# An antibody Fv against the transcriptional regulator MraZ

Target, MraZ from an Oscillospiraceae bacterium: MVATLLYGGYQHNIDKKGRLAIPSKLREQLGESFMICRGIYGKRCLCVYSTENWNNLVSAIGSLPNAKASVVKRFLYDGAFEVSFDSQGRILIPSTLREYANLDVEAHIIGMDTNLEIWNKELWDEENARYSPESVAEIVETLDF

Starting Fv, numbered sequentially along each chain: VH: EVQLQESGPSLVKPSQTLSLTCSVTGDSITSDDWSWIRKFPGNKLEYMGYIEYSGDPSYHPSLKSRISITRDTSKNQYYLQLNSVTTEDTATYYCASMQGKVWGAGTTVTVSS VL: DIVLTQSPATLSVTPGDSVSLSCRASQSVGLRLHWYQQKSHESPRLLIKYASIRNSGIPSRFSGSGSGTDFTLSINSVETEDFGMYFCQQRSLDTITFGGGTKLEIK

Predicted complex (target, then binder):
Amino acid sequence: MVATLLYGGYQHNIDKKGRLAIPSKLREQLGESFMICRGIYGKRCLCVYSTENWNNLVSAIGSLPNAKASVVKRFLYDGAFEVSFDSQGRILIPSTLREYANLDVEAHIIGMDTNLEIWNKELWDEENARYSPESVAEIVETLDF
Amino acid sequence: EVQLQESGPSLVKPSQTLSLTCSVTGDSITSDDWSWIRKFPGNKLEYMGYIEYSGDPSYHPSLKSRISITRDTSKNQYYLQLNSVTTEDTATYYCASMQGKVWGAGTTVTVSS
Amino acid sequence: DIVLTQSPATLSVTPGDSVSLSCRASQSVGLRLHWYQQKSHESPRLLIKYASIRNSGIPSRFSGSGSGTDFTLSINSVETEDFGMYFCQQRSLDTITFGGGTKLEIK
Repeated sequence: MVATLLYGGYQHNIDKKGRLAIPSKLREQLGESFMICRGIYGKRCLCVYSTENWNNLVSAIGSLPNAKASVVKRFLYDGAFEVSFDSQGRILIPSTLREYANLDVEAHIIGMDTNLEIWNKELWDEENARYSPESVAEIVETLDF
Repeated sequence: EVQLQESGPSLVKPSQTLSLTCSVTGDSITSDDWSWIRKFPGNKLEYMGYIEYSGDPSYHPSLKSRISITRDTSKNQYYLQLNSVTTEDTATYYCASMQGKVWGAGTTVTVSS
Repeated sequence: DIVLTQSPATLSVTPGDSVSLSCRASQSVGLRLHWYQQKSHESPRLLIKYASIRNSGIPSRFSGSGSGTDFTLSINSVETEDFGMYFCQQRSLDTITFGGGTKLEIK
């Protein structure tokens, strides 16, 4: 079977111990052990990668010039953690990552093909409000499909 | 529309237990986290604790030895118990959603002999 | 234990003035700083969440700014219904605390 891409948007609460339930559909794609890190696209969110997708990301970074690759690796690796699900399908988000992404209670989880992102829900809504359907359409117009 | 309403005694004697009820309408108490907050004379607010959607409570460390927050999902209510009260527990008590978007009207409790 | 220090304790102004209220945290809270208003005989009302996001229904004359340890609530052109107490609150997963409040009163 060809692996299904990660997609879908979900809202779950983080409990007092810092645990976040991940939707079962997304759990199947992550496997038993996977990586959580700081988002690498300039936003204060977290990214979660299956081991396979993590390895692909690391390989892609290796194609950059050494100086640029080192900048990305330092940012990525300094905040990277290997995590797994508990018996209820929850992950414990490390406290340093919760501080980075301003996570407290409400989280938004979104599949992004090869990873998922975890956002503070209110900050997610604010970020999305910045982009109109028209601005998205302008980007799409540059594609050939 | 979500609404919260506090109920309970307005007068409690020192050393007794203060018991308050928060009745929630317009939403299930299992769909959110719910808190107790109090305002002292002199306009100081204290966050006392909350109960998670799962039923697990969390308490401010200064109150942990004498506070209990519980719920009854069949009545859609959650409760505050504060043991061994003193005159320093005289305050207006509020129930509120955890994120502070919805508040009850508050109930004033006086602790005196 | 994160302490929130609000200043000034009291701010006396004439309607139409623009004001700024300060909240300082004893350690960084990132963007997890919220502002409440409490008028006489009313429950607290959430004004600003996550430092700068207005809660639904809050007039645009209220705005918030800051991150980390230093935060400001600004009120452009104070109206008579704005007088009352203003509190900041931080919410971490470990603790939730309020500042001591600023009283906004008519001059």

All structures and binding effects described here were predicted by computation, and none was measured.

## CDR-H1 and the target strand at N13

The first variant was VH D32N+D33Y+S58A with VL R32G. VH D32 had no stable contact, VH D33 grazed target N13 and V105, and VH S58 grazed target K16. VL R32 formed a salt bridge with target E99 and lay against N102 and D104. Owing to these mutations, the predicted complex weakened, so the starting design remained the reference, the best design so far. No reliable pose emerged, and no single mutation could be blamed.

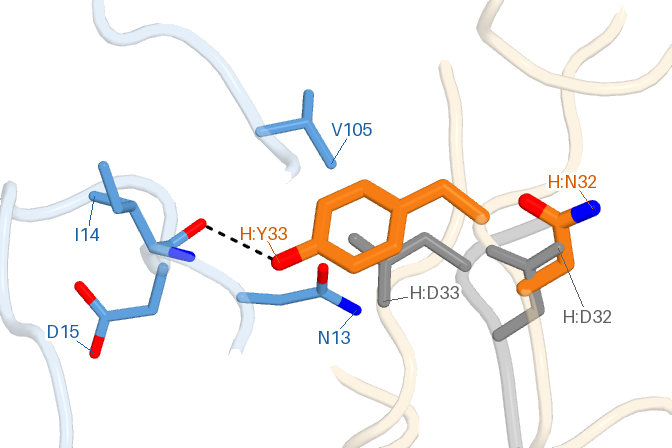
VH D33Y and D32N near target N13, I14, D15 and V105, with old side chains gray, new ones orange and target residues blue. Throughout, dashed lines are the polar contacts of just the one model drawn; some don't hold up in repeat predictions, and the text doesn't count them.

Next, VH D33Y alone replaced the aspartate that grazed target N13 and V105. In its presence, predicted binding appeared enhanced, and this variant became the reference. The tyrosine hydrogen-bonded to the target's I14 backbone and packed against V105. Its longer reach and nonpolar ring probably suited this spot, outweighing some packing lost elsewhere.

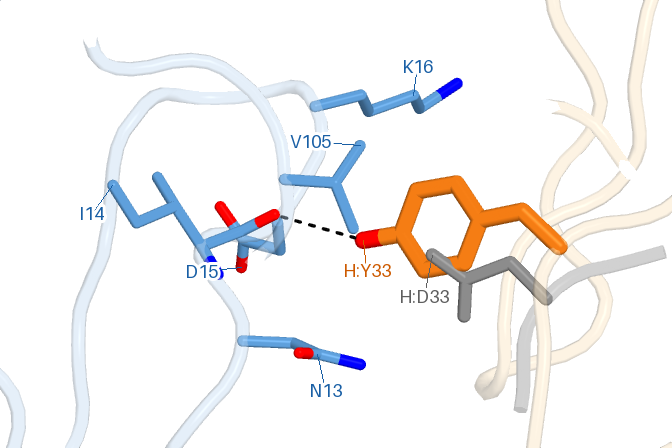
VH D33Y beside target N13, I14 and V105.

## The tyrosines of CDR-H2 and CDR-L2

VH Y50W+Y53I was combined with VL L31V+Y50F. VH Y50 brushed target K16, and VH Y53 rested on N13. VL L31 touched target N102 and L123, with a backbone hydrogen bond to N102, while VL Y50 hydrogen-bonded to D104 and N120. If these mutations were made, the prediction was that binding would be severely compromised. The variant could not be placed reliably. Losing the VL Y50 hydroxyl was one possible cause.

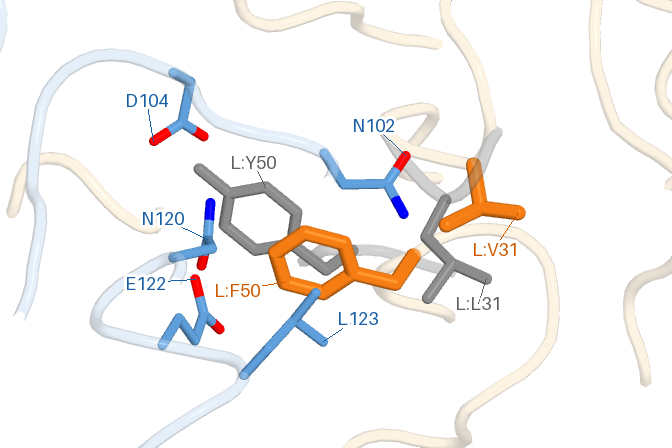
VL Y50F and L31V near target N102, D104, N120 and L123.

## CDR-H3 and the target loop at D104

VH M98Y replaced a methionine lying against target V105. With this mutation, the predicted complex stayed about as stable as before, and the reference was kept. The tyrosine still touched V105 and added packing and a hydrogen bond to target D104, which also gained a salt bridge from VL R91. However, VL Y50 lost its hold on D104, so gains and losses may have cancelled.

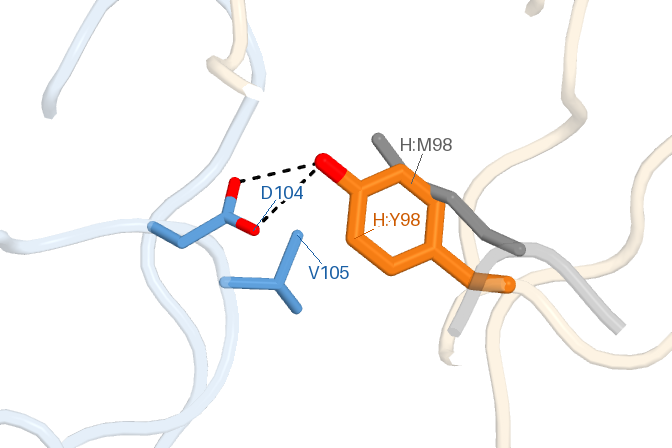
VH M98Y beside target D104 and V105.

The same mutation returned in VH Y53L+S58A+M98Y+K101E. VH Y53 and M98 touched target N13 and V105 respectively, VH S58 had no stable contact, and VH K101 formed a salt bridge with target E122. In the presence of this set, modelled binding appeared enhanced, and all four were carried forward.

VH L53 kept the contact with target N13, VH A58 settled against K16, and VH Y98 again bonded to D104. VH E101 put a negative charge near target E122, which would normally be unfavorable. The contacts did not reveal which mutations produced the gain.

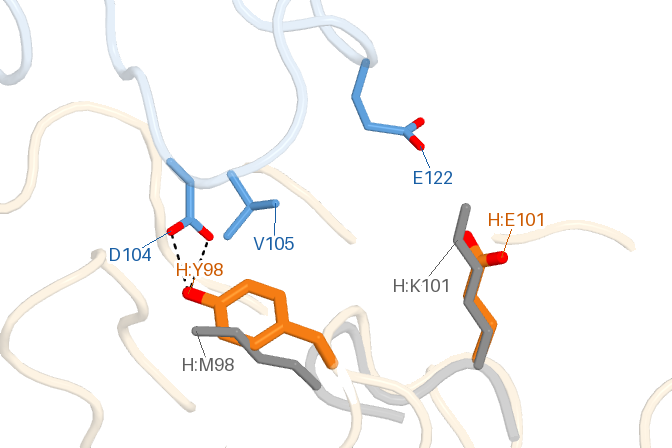
VH M98Y and K101E with target D104, V105 and E122.

## The VL loops and their VH neighbors

VH L53V+Y98N was paired with VL R32G+Y50K. VH L53 touched target N13, VH Y98 held D104 and V105, VL R32 lay against N102, and VL Y50 bonded to N120 and touched E122. If these mutations were made, binding would be expected to suffer badly. No dependable pose was found, perhaps because several contacts were disturbed together.

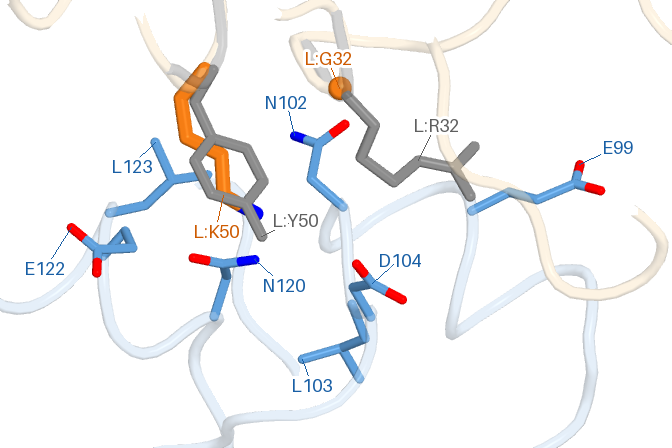
VL Y50K and R32G overlaid on the reference pose, near target N102, N120 and E122.

Then came VH Y33P with VL G30R+Y50K+L93Y. VH Y33 bonded to the target's I14 backbone, VL G30 skimmed N102, and VL Y50 bonded to N120. VL L93 nestled among target I14, D15, K16, D104 and V105. Owing to these mutations, the predicted complex weakened greatly. Its geometry was uncertain. Proline could not supply the VH Y33 hydrogen bond, and tyrosine may have crowded the VL L93 site.

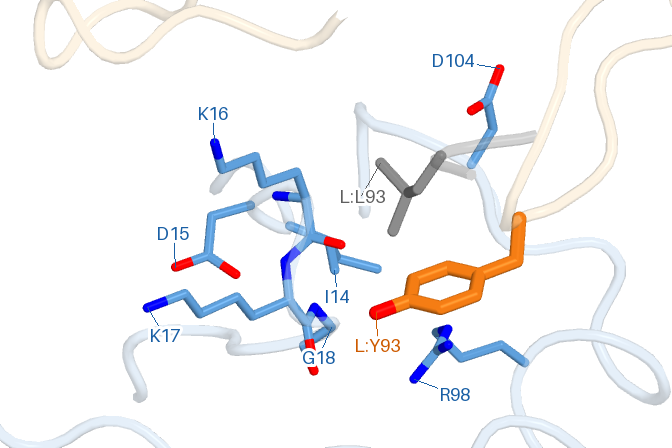
VL L93Y overlaid on the reference pose, near target I14, D15, K16 and D104.

VH Y50M with VL Y50L replaced one tyrosine that grazed target K16 and another that bonded to N120. In their presence, predicted binding appeared greatly diminished. The methionine still grazed K16. The leucine touched target E122 and L123 but could not hydrogen-bond to N120, making VL Y50L the likelier cause, though it was not isolated.

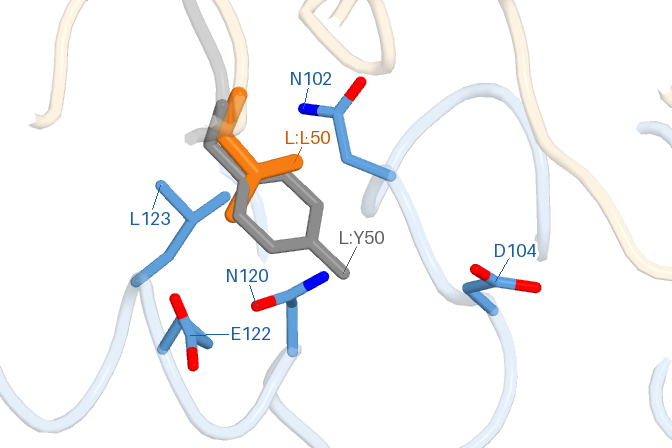
VL Y50L beside target N120, E122 and L123.

VH Y50L with VL R91Y changed the tyrosine skimming target K16 and the arginine salt-bridged to target D104. If both were made, the model indicated that binding would be severely compromised. No trustworthy pose resulted. Removing the positive partner of D104 was a plausible reason, although VH Y50L may have contributed.

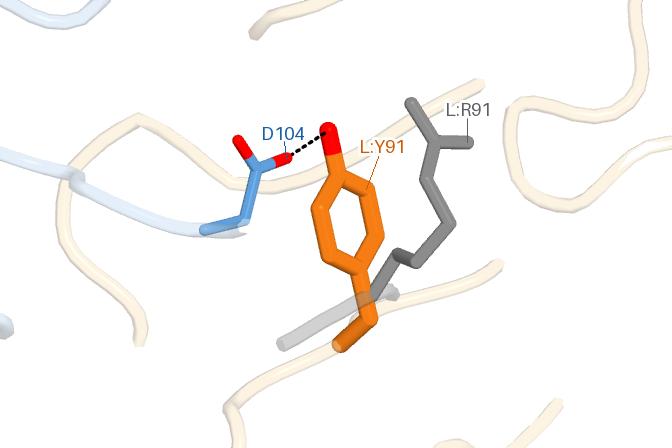
VL R91Y beside target D104.

## The edges of CDR-H2 and the third loops

VH A58V enlarged the alanine lying against target K16. Owing to this mutation, the predicted complex weakened, and alanine was retained. Valine still touched K16, but VL L93 lost target I14 and K16 and picked up R98, while VL Y50 regained its bond to D104. The branched side chain may have nudged the Fv into a poorer fit.

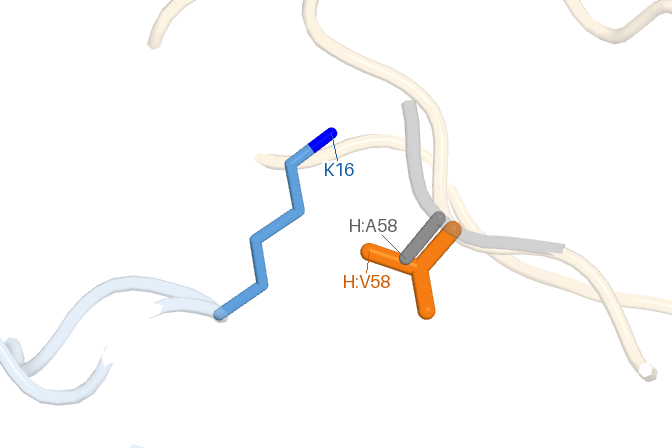
VH A58V beside target K16.

VH Q99S with VL T95S changed a glutamine that grazed target E106 and a threonine with no stable target contact. In their presence, predicted binding appeared enhanced, and this variant became the reference. Neither serine made a lasting contact with the target, but VL L93 gained a backbone hydrogen bond to target D104. The smaller side chains may have let the loops settle differently.

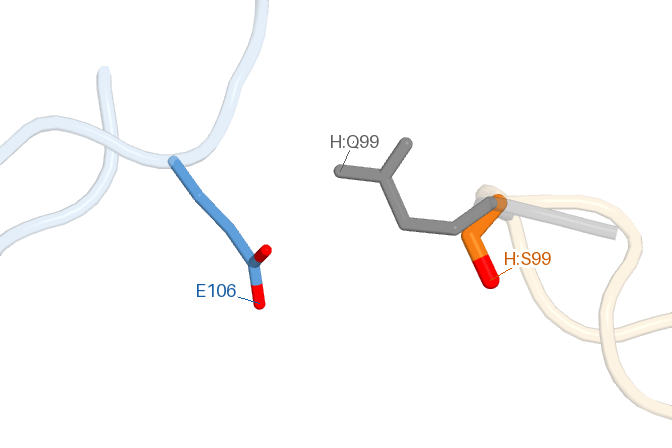
VH Q99S near target E106.

Next was VH P57E+A58P+Y98F with VL G30Y. The VH P57 backbone bonded to target K16, VH A58 lay against K16, VH Y98 bonded to D104, and VL G30 skimmed N102. If these mutations were made, binding would be predicted to fall sharply.

VL Y30 gained a hydrogen bond to target E99, but VH E57 only grazed K16 and VH P58 lost contact. VH F98, lacking a hydroxyl, kept only target V105, and VL R91 and L93 also lost their bonds to D104. This broad loss around D104 probably outweighed the gains.

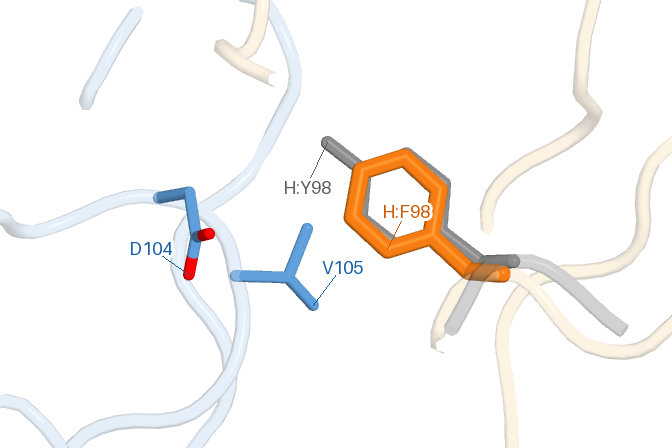
VH Y98F beside target D104 and V105.

## Contacts with target I14 and N102 to V105

VH Y33F with VL R91Y altered the tyrosine bonded to the target's I14 backbone and the arginine paired with D104. Owing to these mutations, the modelled complex weakened greatly. No reliable pose was obtained. The missing hydroxyl, the missing charge or both could have been responsible.

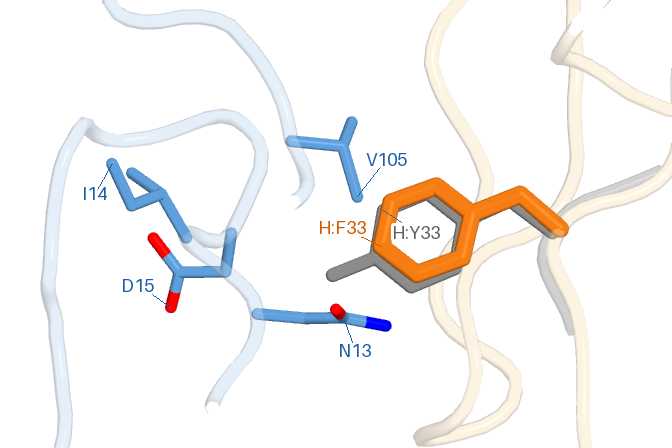
VH Y33F overlaid on the reference pose, near target N13, I14 and V105.

VH L53E was joined by VL R32G. The leucine now only brushed target N13, while the arginine lay against N102 and hydrogen-bonded to the L103 backbone. In the presence of this pair, predicted binding appeared greatly diminished. The pose was again uncertain. Glycine had no side chain to replace the arginine's contacts, though the glutamate might also have mattered.

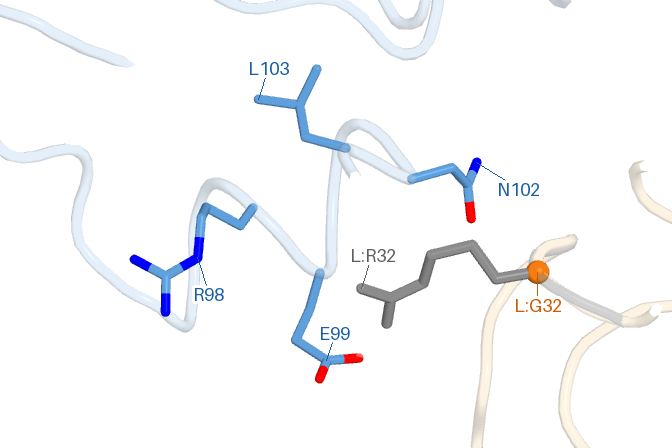
VL R32G overlaid on the reference pose, near target N102 and L103.

VL R32S alone changed that same arginine, the partner of target N102 and L103. If it were made, binding would be expected to be severely compromised. This single mutation left no dependable pose. Serine was probably too short to reach the target loop, consistent with every variant that carried VL R32G.

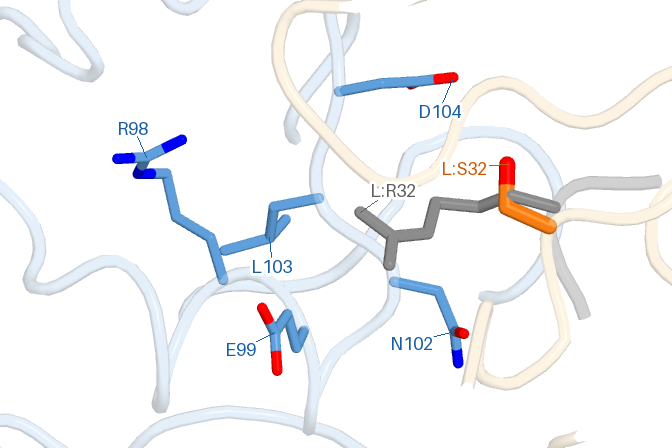
VL R32S near target N102, L103 and D104.

VL R91N replaced the arginine salt-bridged to target D104. Owing to this mutation, the predicted complex weakened greatly. Asparagine still hydrogen-bonded to D104, as did VL Y50, but packing against target N13, I14 and K16 was reduced. A neutral hydrogen bond apparently could not replace arginine's charge and reach, in keeping with both VL R91Y variants.

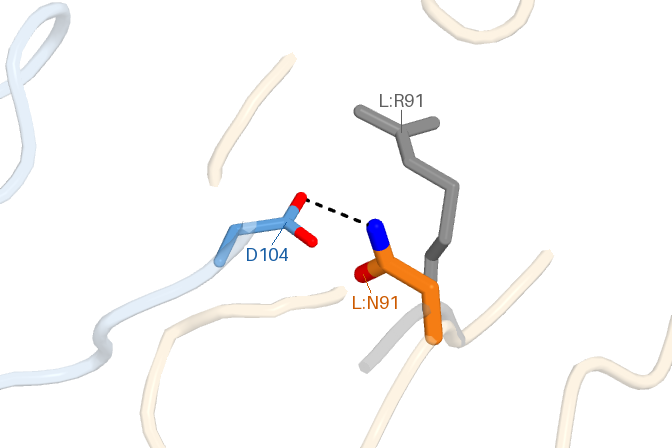
VL R91N beside target D104.

VH A58V+Y98P changed the alanine against target K16 and the tyrosine holding D104 and V105. In their presence, modelled binding appeared greatly diminished. Valine still touched K16, but proline made no stable contact, and VH Y33 lost its bond to target I14. VH A58V alone had cost less in an earlier reference, suggesting that proline added harm by removing the ring and constraining CDR-H3.

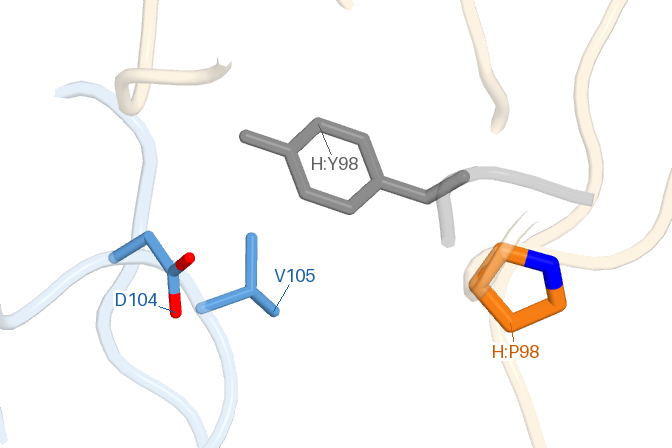
VH Y98P near target D104 and V105.

## The interface as a whole

The best design carried VH D33Y+Y53L+S58A+M98Y+Q99S+K101E and VL T95S. Its interface was modelled with confidence, and it was predicted to bind far better than the starting Fv.

Its sequence: VH: EVQLQESGPSLVKPSQTLSLTCSVTGDSITSDYWSWIRKFPGNKLEYMGYIELSGDPAYHPSLKSRISITRDTSKNQYYLQLNSVTTEDTATYYCASYSGEVWGAGTTVTVSS VL: DIVLTQSPATLSVTPGDSVSLSCRASQSVGLRLHWYQQKSHESPRLLIKYASIRNSGIPSRFSGSGSGTDFTLSINSVETEDFGMYFCQQRSLDSITFGGGTKLEIK

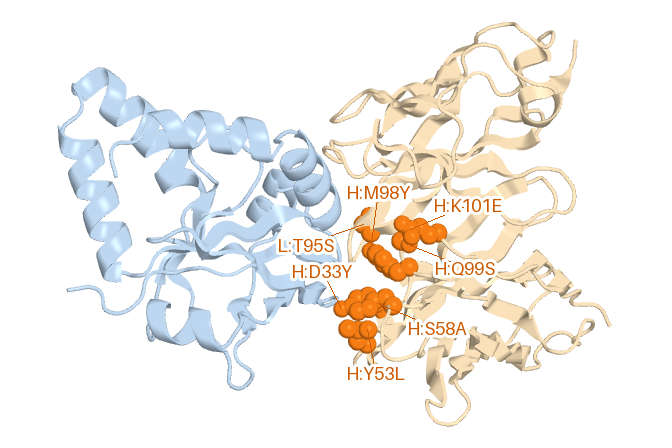
The final complex, with the target pale blue, the Fv pale orange and side chains that differ from the start as orange spheres.

The predictions favored a binder that held the target loop from N102 to V105 while reaching the N13 to K16 segment. Single mutations gave the firmest support to arginine at VL 91 to pair with target D104, arginine at VL 32 to reach N102 and L103, and tyrosine at VH 33 to bridge I14 and V105. Beside target K16, alanine was preferred to valine at VH 58.

Support came only from combinations for tyrosine at VL 50 against target N120, leucine at VL 93 between I14 and D104, and the serines at VH 99 and VL 95. Tyrosine at VH 98 contacted target D104 and V105 but brought no predicted gain alone.

The predictions argued against shortening or neutralizing either VL arginine and against adding branched bulk at VH 58. Less certainly, they disfavored removing the hydrogen-bonding tyrosine hydroxyls or placing proline at VH 33, 58 or 98.